User: What is the target, and where does the binder sit?

Advisor: It is a DUF473 domain-containing protein from the TACK group of archaea, possibly just one domain of it. The site spans several strands, neighboring loops and a little helix.

User: Here is the target: MRMEEYKIAVVISSGRAVISLLRYLSPLTSERIAMSLPLEGIVVNAGNAIYISLDIEGTLEGVTNQLKAGEVGMNVERKMMIIALRNIKLDFRATRLGIVREGLEVISAAKTGEKARIERI

And the starting 65-residue minibinder: MTREEKYEALQEVLSEHPSLIPQAADAVKKGYEATALIKLSDNTLRFELENSKGDVFIIEAELDD

Predicted complex (target, then binder):
């Protein structure tokens, strides 16, 4: 039986967000992430999106240069997960990963320099 | 500019130029904070960041017209 999604949590000091990694968007990358968890990364809050470093080799697939609010992507070359807080346009190509199911407002309060723990649910 | 104003300026630039985010992440991971914002031209800004030892990290951004 093939998994349709992997549920993961992003845990910061103020709480947690739940993200679904959707295999149809990024079968190689979402599986690589799910199998590598738990991980820890550094947050950069750019106001319109939360970026989290990930030490994972991703694959450029399901390609986009934009994300809608609540969508999750990855800068594969620079190994950063992207959680869009608003509709955003990127000046690089990203892999689509999935969507935030819960806690978008929680993660929006994450501070630059904060460590985020990423866990499989 | 105050420290808060420099931070907000950097955040605004990063939101408009997401390809700079990895440099910002590296600087923050290494303990750097913004200490100067310099307009190099009408279209180019330079952020200088320093750590507690006084080492300098530089981020330059080209702005849209």
């Amino acid at each position: 039986m093939r998994m349709e999604e992997y549920k993961i949590a992003v845990v910061i000091s103020s709480g947690r967000a739940v993200i679904s990694l959707l295999r149809y968007l990024s079968p190689l990358t979402s599986e690589r992430i799910a199998m590598s968890l738990p991980l820890e990364g550094i947050v950069v809050n750019a106001g319109n999106a939360i970026y989290i470093s990930l030490d994972i080799e991703g694959t450029l697939e399901g390609v986009t240069n934009q994300l809608k609010a609540g969508e999750v992507g990855m800068n594969v070359e620079r190994k950063m997960m992207i959680i869009a807080l608003r509709n955003i346009k990127l000046d690089f190509r990203a892999t689509r990963l999935g969507i935030v199911r819960e806690g978008l407002e929680v993660i929006s309060a994450a501070k630059t320099g904060e460590k985020a723990r990423i866990e499989r649910i | 500019m105050t420290r808060e104003e420099k931070y907000e300026a950097l955040q605004e630039v990063l939101s408009e130029h997401p390809s700079l985010i990895p440099q910002a992440a590296d600087a923050v991971k290494k303990g750097y904070e913004a200490t100067a914002l310099i307009k190099l031209s009408d279209n180019t800004l330079r952020f200088e960041l320093e750590n507690s030892k006084g080492d300098v990290f530089i981020i330059e951004a080209e702005l849209d017209d």

Advisor: The binder's first two helices face the target, the second lying across the target's Val44, Tyr51 and Met80. All structures and binding effects here are predicted rather than measured. Each mutant is compared with the parent sequence, meaning the best binder so far.

User: Take lysine in place of His17, tyrosine in place of Pro18, asparagine in place of Ser19 and glutamine in place of Pro22. On the target, His17 grazes Asp91, Pro18 touches Leu90, Asp91 and Phe92, Ser19 hydrogen-bonds to Asp91, and Pro22 meets Arg78 and Met80. What happens to affinity?

Advisor: It is predicted to fall sharply, with no reliable placement. Losing both prolines may disturb the second helix.

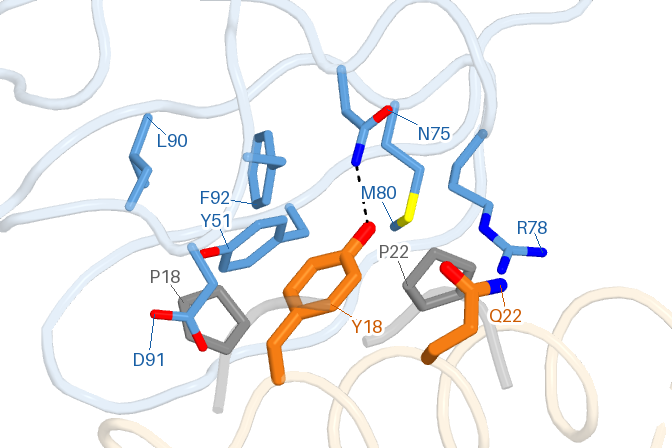
Tyrosine at 18 and glutamine at 22 near the target's Arg78, Met80 and Phe92, with old side chains gray, new ones orange and target residues blue. Throughout, dashed lines are the polar contacts of just the one model drawn; the description keeps to bonds found in a majority of the models.

User: How does methionine in place of Gln11, with valine in place of Pro18, stack up? Gln11 hydrogen-bonds to the target's Asn45 backbone and touches Ala46 and Gly47.

Advisor: Far behind in the predictions, without a dependable pose. Methionine cannot replace that hydrogen bond, though either mutation could be responsible.

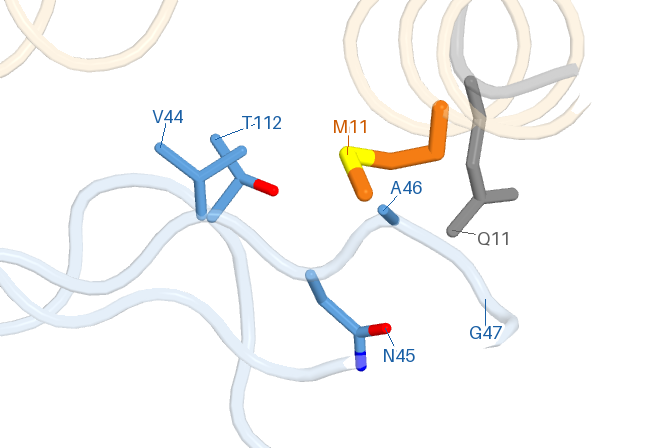
Methionine at 11 near the target's Asn45, Ala46 and Gly47.

User: Tyr7 hydrogen-bonds to the target's Thr112. Does phenylalanine in place of Tyr7 bind more strongly?

Advisor: No, predicted binding is equivalent, so the parent stays. The ring rests on Thr112, suggesting the hydroxyl is dispensable. The binder's Gln11 also loses its backbone hydrogen bond.

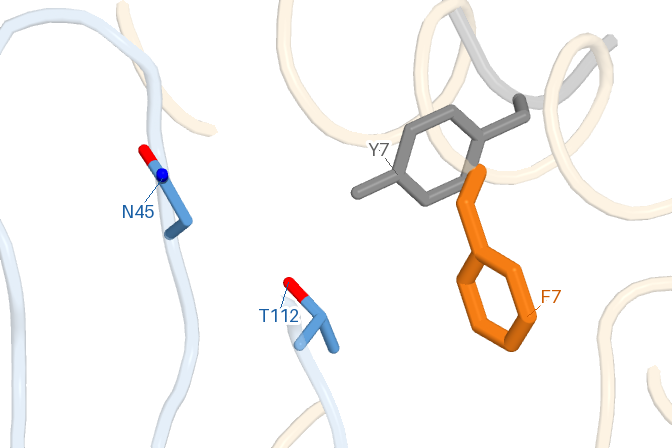
Phenylalanine at 7 beside the target's Thr112.

User: Try alanine in place of Ser15, glycine in place of both Pro18 and Ser19, and isoleucine in place of Ala25. Ser15's backbone hydrogen-bonds to the target's Asn48, and Ala25 touches its Met80. Better or worse?

Advisor: Worse, as modelled, and the pose is uncertain. Adjacent glycines may loosen the helix.

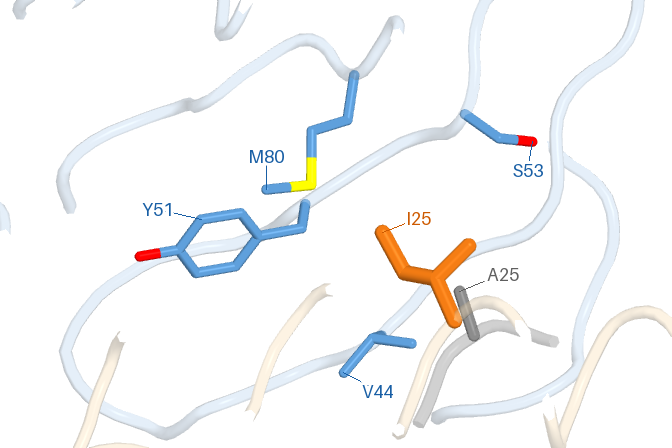
Isoleucine at 25 near the target's Val44, Ser53 and Met80.

User: At positions whose contacts we know, what do phenylalanine in place of Tyr7, lysine in place of Pro18, glycine in place of Ser19 and leucine in place of Ala25 do?

Advisor: They greatly lower predicted affinity, leaving no convincing pose. Phenylalanine alone is neutral, so suspicion falls on the other three.

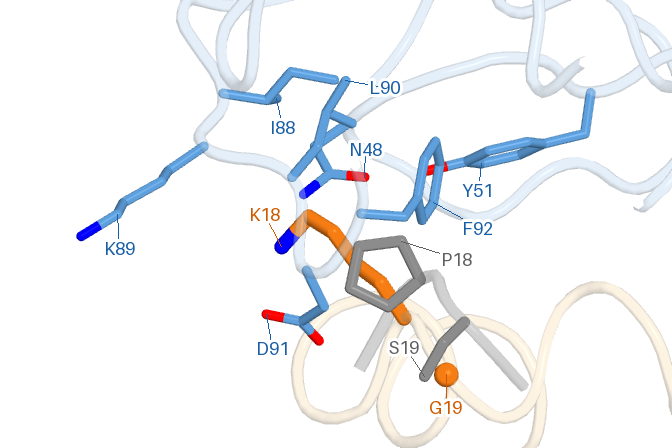
Lysine at 18 and glycine at 19 near the target's Leu90, Asp91 and Phe92.

User: Val28 touches the target's Thr112 and Gly113. How does asparagine in place of both Ser15 and Val28, threonine in place of Ser19 and lysine in place of Pro22 compare?

Advisor: It is computed to trail badly, with no settled placement. Lysine may repel the target's Arg78, though nothing isolates that effect.

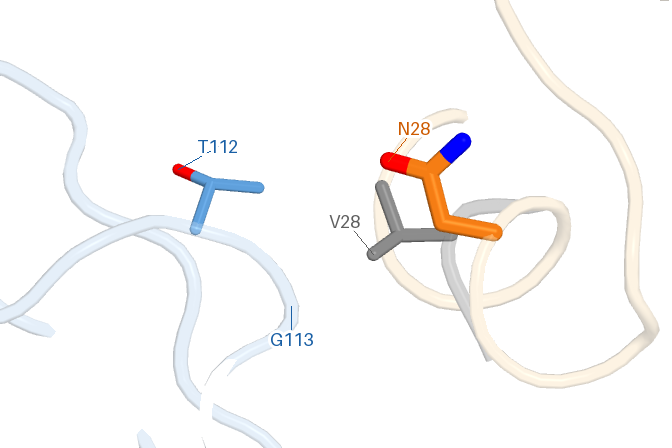
Asparagine at 28, overlaid on the parent's pose, near the target's Thr112 and Gly113.

User: Does proline in place of Ala25, against the target's Met80, make a stronger binder?

Advisor: No, a much weaker one by prediction, with no trustworthy pose. Proline lacks the backbone hydrogen a helix needs past its first turn, so it probably distorts this one.

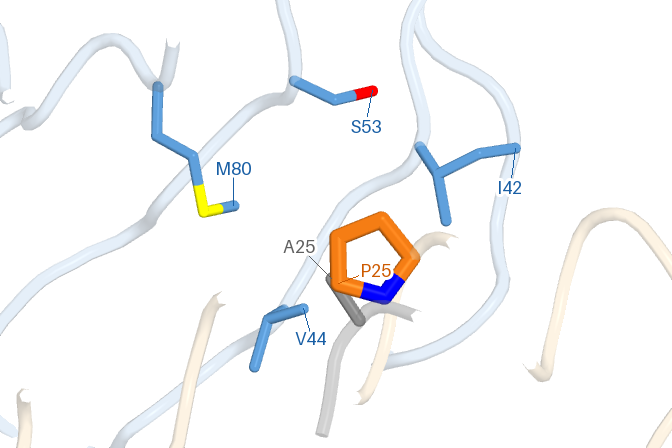
Proline at 25 near the target's Val44 and Met80.

User: Ala24 only brushes the target's Val44. Tell me whether phenylalanine in place of Ala24 is better or worse.

Advisor: Better in the predictions, and it becomes the parent. The ring settles against Val44, plausibly burying more hydrophobic surface. The binder's Ser15 now touches the target's Asn48 without hydrogen bonding.

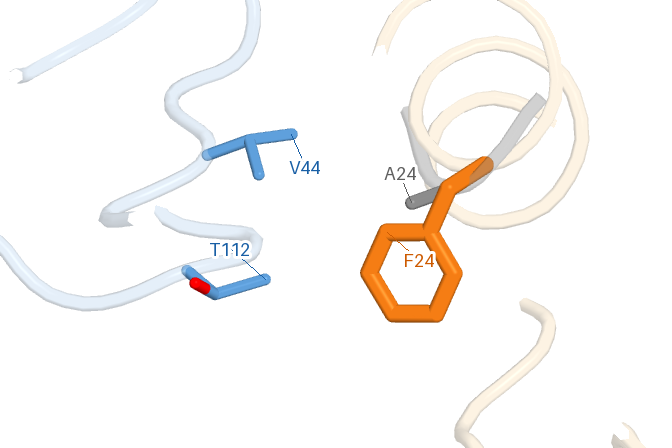
Phenylalanine at 24 near the target's Val44 and Thr112.

User: Ile21 nestles against the target's Val44, Tyr51 and Met80. What does methionine in place of Ile21 do?

Advisor: Predicted affinity drops steeply. Methionine keeps those neighbors, but the binder's Asp26 loses a salt bridge to the target's Arg78. A long, flexible side chain may fit poorly here.

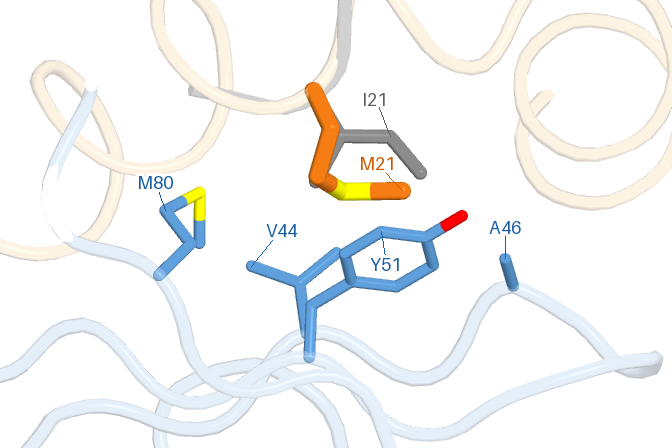
Methionine at 21 among the target's Val44, Tyr51 and Met80.

User: At those same contacts, how does valine in place of Ile21, with alanine in place of Ser15, stack up?

Advisor: Ahead, as modelled, so both carry forward. Val21 keeps isoleucine's partners, Ala15 skims the target's Ala46 and Asn48, and the binder's Leu14 reaches Ala46, while Gln11 loses one bond to the target's Asn45. Smaller residues may seat the helices closer, but the credit cannot be divided.

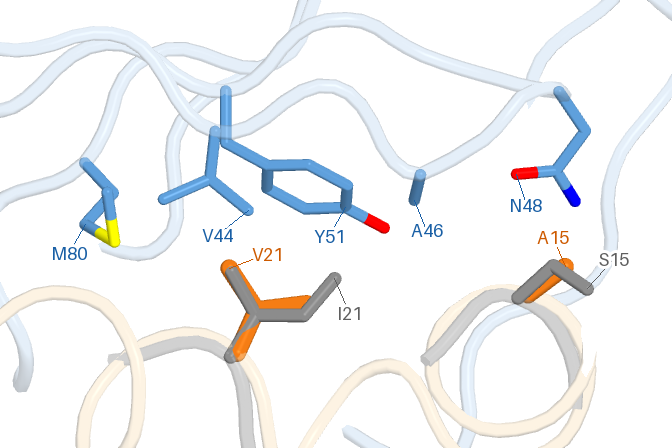
Valine at 21 and alanine at 15 near the target's Val44, Ala46, Asn48 and Tyr51.

User: Gln11 now contacts the target's Asn45 and Ala46, and Pro18 its Leu90 and Phe92. Is arginine in place of Gln11, with glutamine in place of Pro18, stronger?

Advisor: No, it is predicted to be far weaker. Arg11 keeps both neighbors without hydrogen bonding. Gln18 bonds to the target's Lys89 and Asp91 backbone, while the binder's Ser19 loses its bonds to Asp91, possibly a poor exchange.

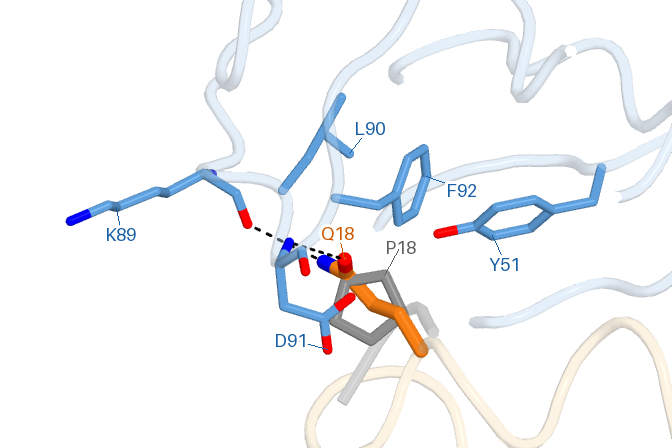
Glutamine at 18 beside the target's Lys89, Leu90, Asp91 and Phe92.

User: Is glutamine in place of Pro18 alone better or worse than the parent?

Advisor: Much worse, by computation. The same exchange of hydrogen bonds occurs, so in this parent glutamine suffices for the loss, perhaps by displacing the binder's Ser19.

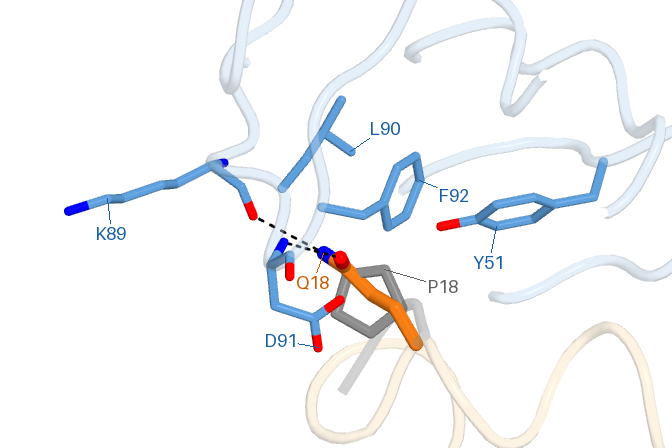
Glutamine at 18 near the target's Lys89 and Asp91.

User: Lys6 has no steady target contact. What does leucine in place of Lys6, with arginine in place of Gln11, do?

Advisor: It raises predicted affinity, giving a new parent. Leu6 stays off the target, and Arg11 touches the target's Ala46 without glutamine's hydrogen bond. These contacts don't explain the gain.

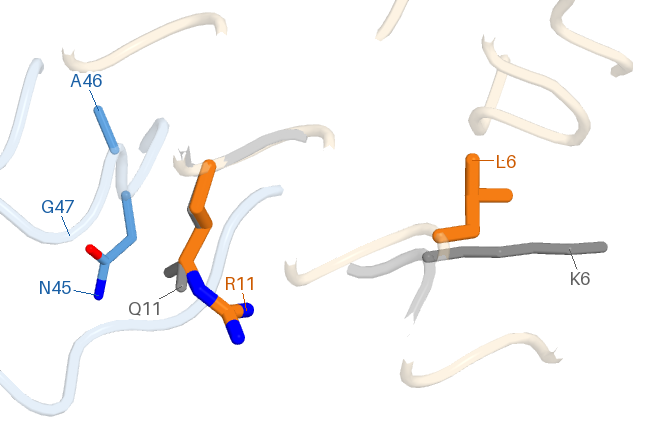
Arginine at 11 and leucine at 6, with the target's Asn45, Ala46 and Gly47.

User: Val21 occupies the hydrophobic patch, and Val28 now meets the target's Ile42. How does leucine in place of Val21, with asparagine in place of Val28, compare?

Advisor: Far behind in the predictions, and it cannot be placed reliably. Leucine's shape may misfit, or polar asparagine may suit Ile42 poorly.

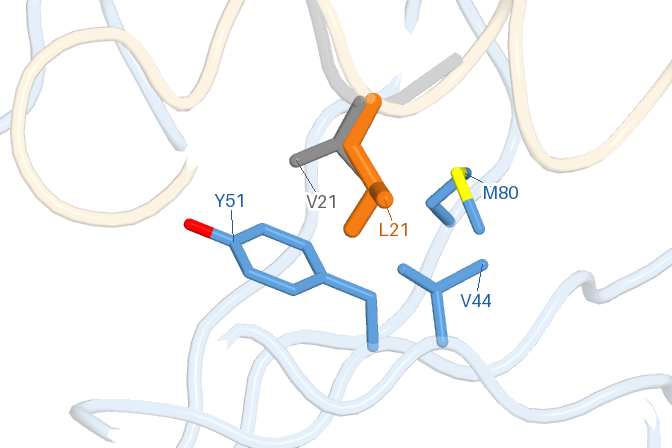
Leucine at 21, overlaid on the parent's pose, among the target's Val44, Tyr51 and Met80.

User: Consider glutamine in place of Pro18, aspartate in place of Ser19, valine in place of Phe24 and isoleucine in place of Val56. The first three contact the target's Leu90 and Phe92, Asp91, and Val44, respectively; Val56 lacks steady contact. Stronger?

Advisor: Yes, stronger as predicted, and all four carry forward. Gln18 again bonds to the target's Lys89 and Asp91 backbone, Val24 keeps Val44, and Asp19 and Ile56 make no lasting contact. The binder's Tyr7 gains the target's Thr112 and Arg11 gains Asn45 and Gly47, though Asp26's salt bridge goes. Glutamine's value apparently depends on its companions, perhaps because they let the binder reseat.

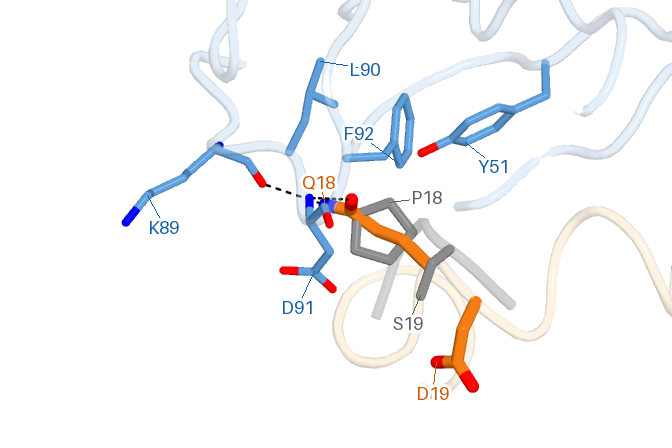
Glutamine at 18 and aspartate at 19 near the target's Lys89, Asp91 and Phe92.

User: Take histidine in place of Tyr7, tyrosine in place of Arg11, valine in place of Ala15 and serine in place of Val21, all with the contacts described. Better or worse?

Advisor: Far worse in the model, with no credible pose. Serine probably leaves the hydrophobic patch underfilled, though the others may contribute.

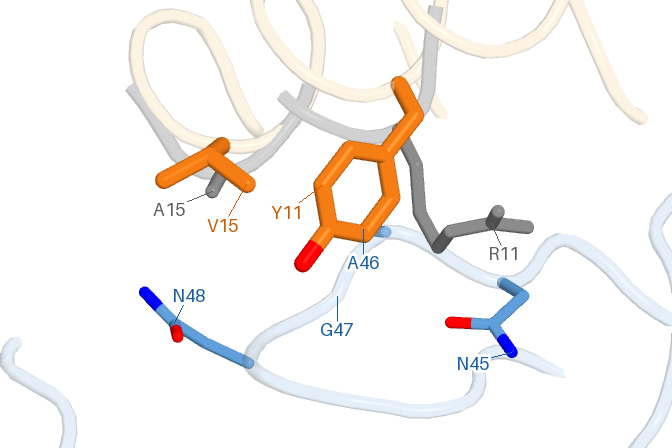
Tyrosine at 11 and valine at 15 near the target's Asn45, Ala46, Gly47 and Asn48.

User: Leu14 touches the target's Ala46, and Lys29 its Ile42. What do isoleucine in place of Leu14 and methionine in place of Lys29 do?

Advisor: They lower predicted affinity greatly. Both keep their partners, so the contacts offer no explanation.

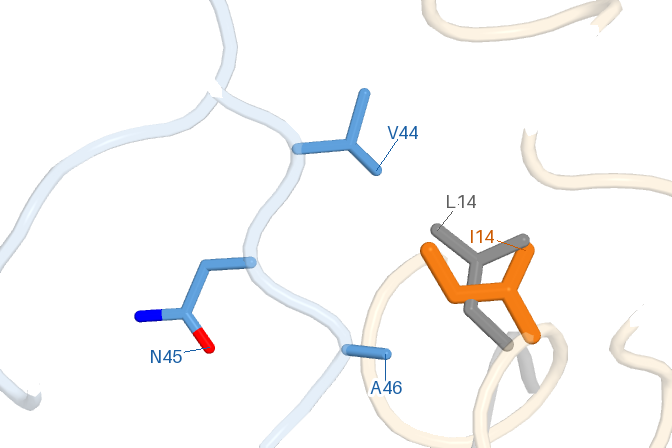
Isoleucine at 14 near the target's Val44, Asn45 and Ala46.

User: Which design comes out best?

Advisor: The mutant that introduces Gln18, Asp19, Val24 and Ile56, with a confidently modelled interface and far better predicted binding than the start: MTREELYEALREVLAEHQDLVPQVADAVKKGYEATALIKLSDNTLRFELENSKGDIFIIEAELDD

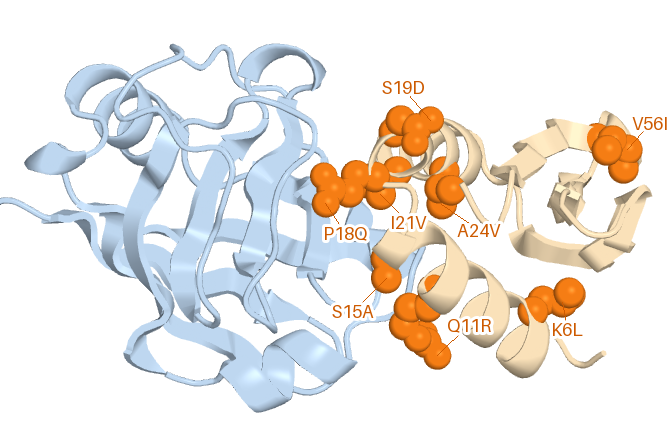
The final complex, target pale blue and binder pale orange, with side chains that differ from the start as orange spheres.

User: What does this target want from a binder?

Advisor: The predictions favor compact hydrophobic residues along the second helix: Val21 against the target's Val44, Tyr51 and Met80, more than alanine at 24 against Val44, Ala25 against Met80, and Val28 against Ile42. The binder's Pro22 and Lys29 flank these, touching the target's Arg78 and Ile42.

On the first helix, they favor an aromatic at 7 against the target's Thr112, Arg11 and Leu14 beside its Ala46, and a small residue at 15. The binder's Gln18 can hydrogen-bond to the target's Lys89 and Asp91 backbone, but is favored only alongside its accompanying mutations.

They argue against methionine at 21, proline at 25 and glutamine alone at 18. Less certainly, since these come only in combinations, they disfavor polar residues at 21 or 28 and glycines starting the second helix.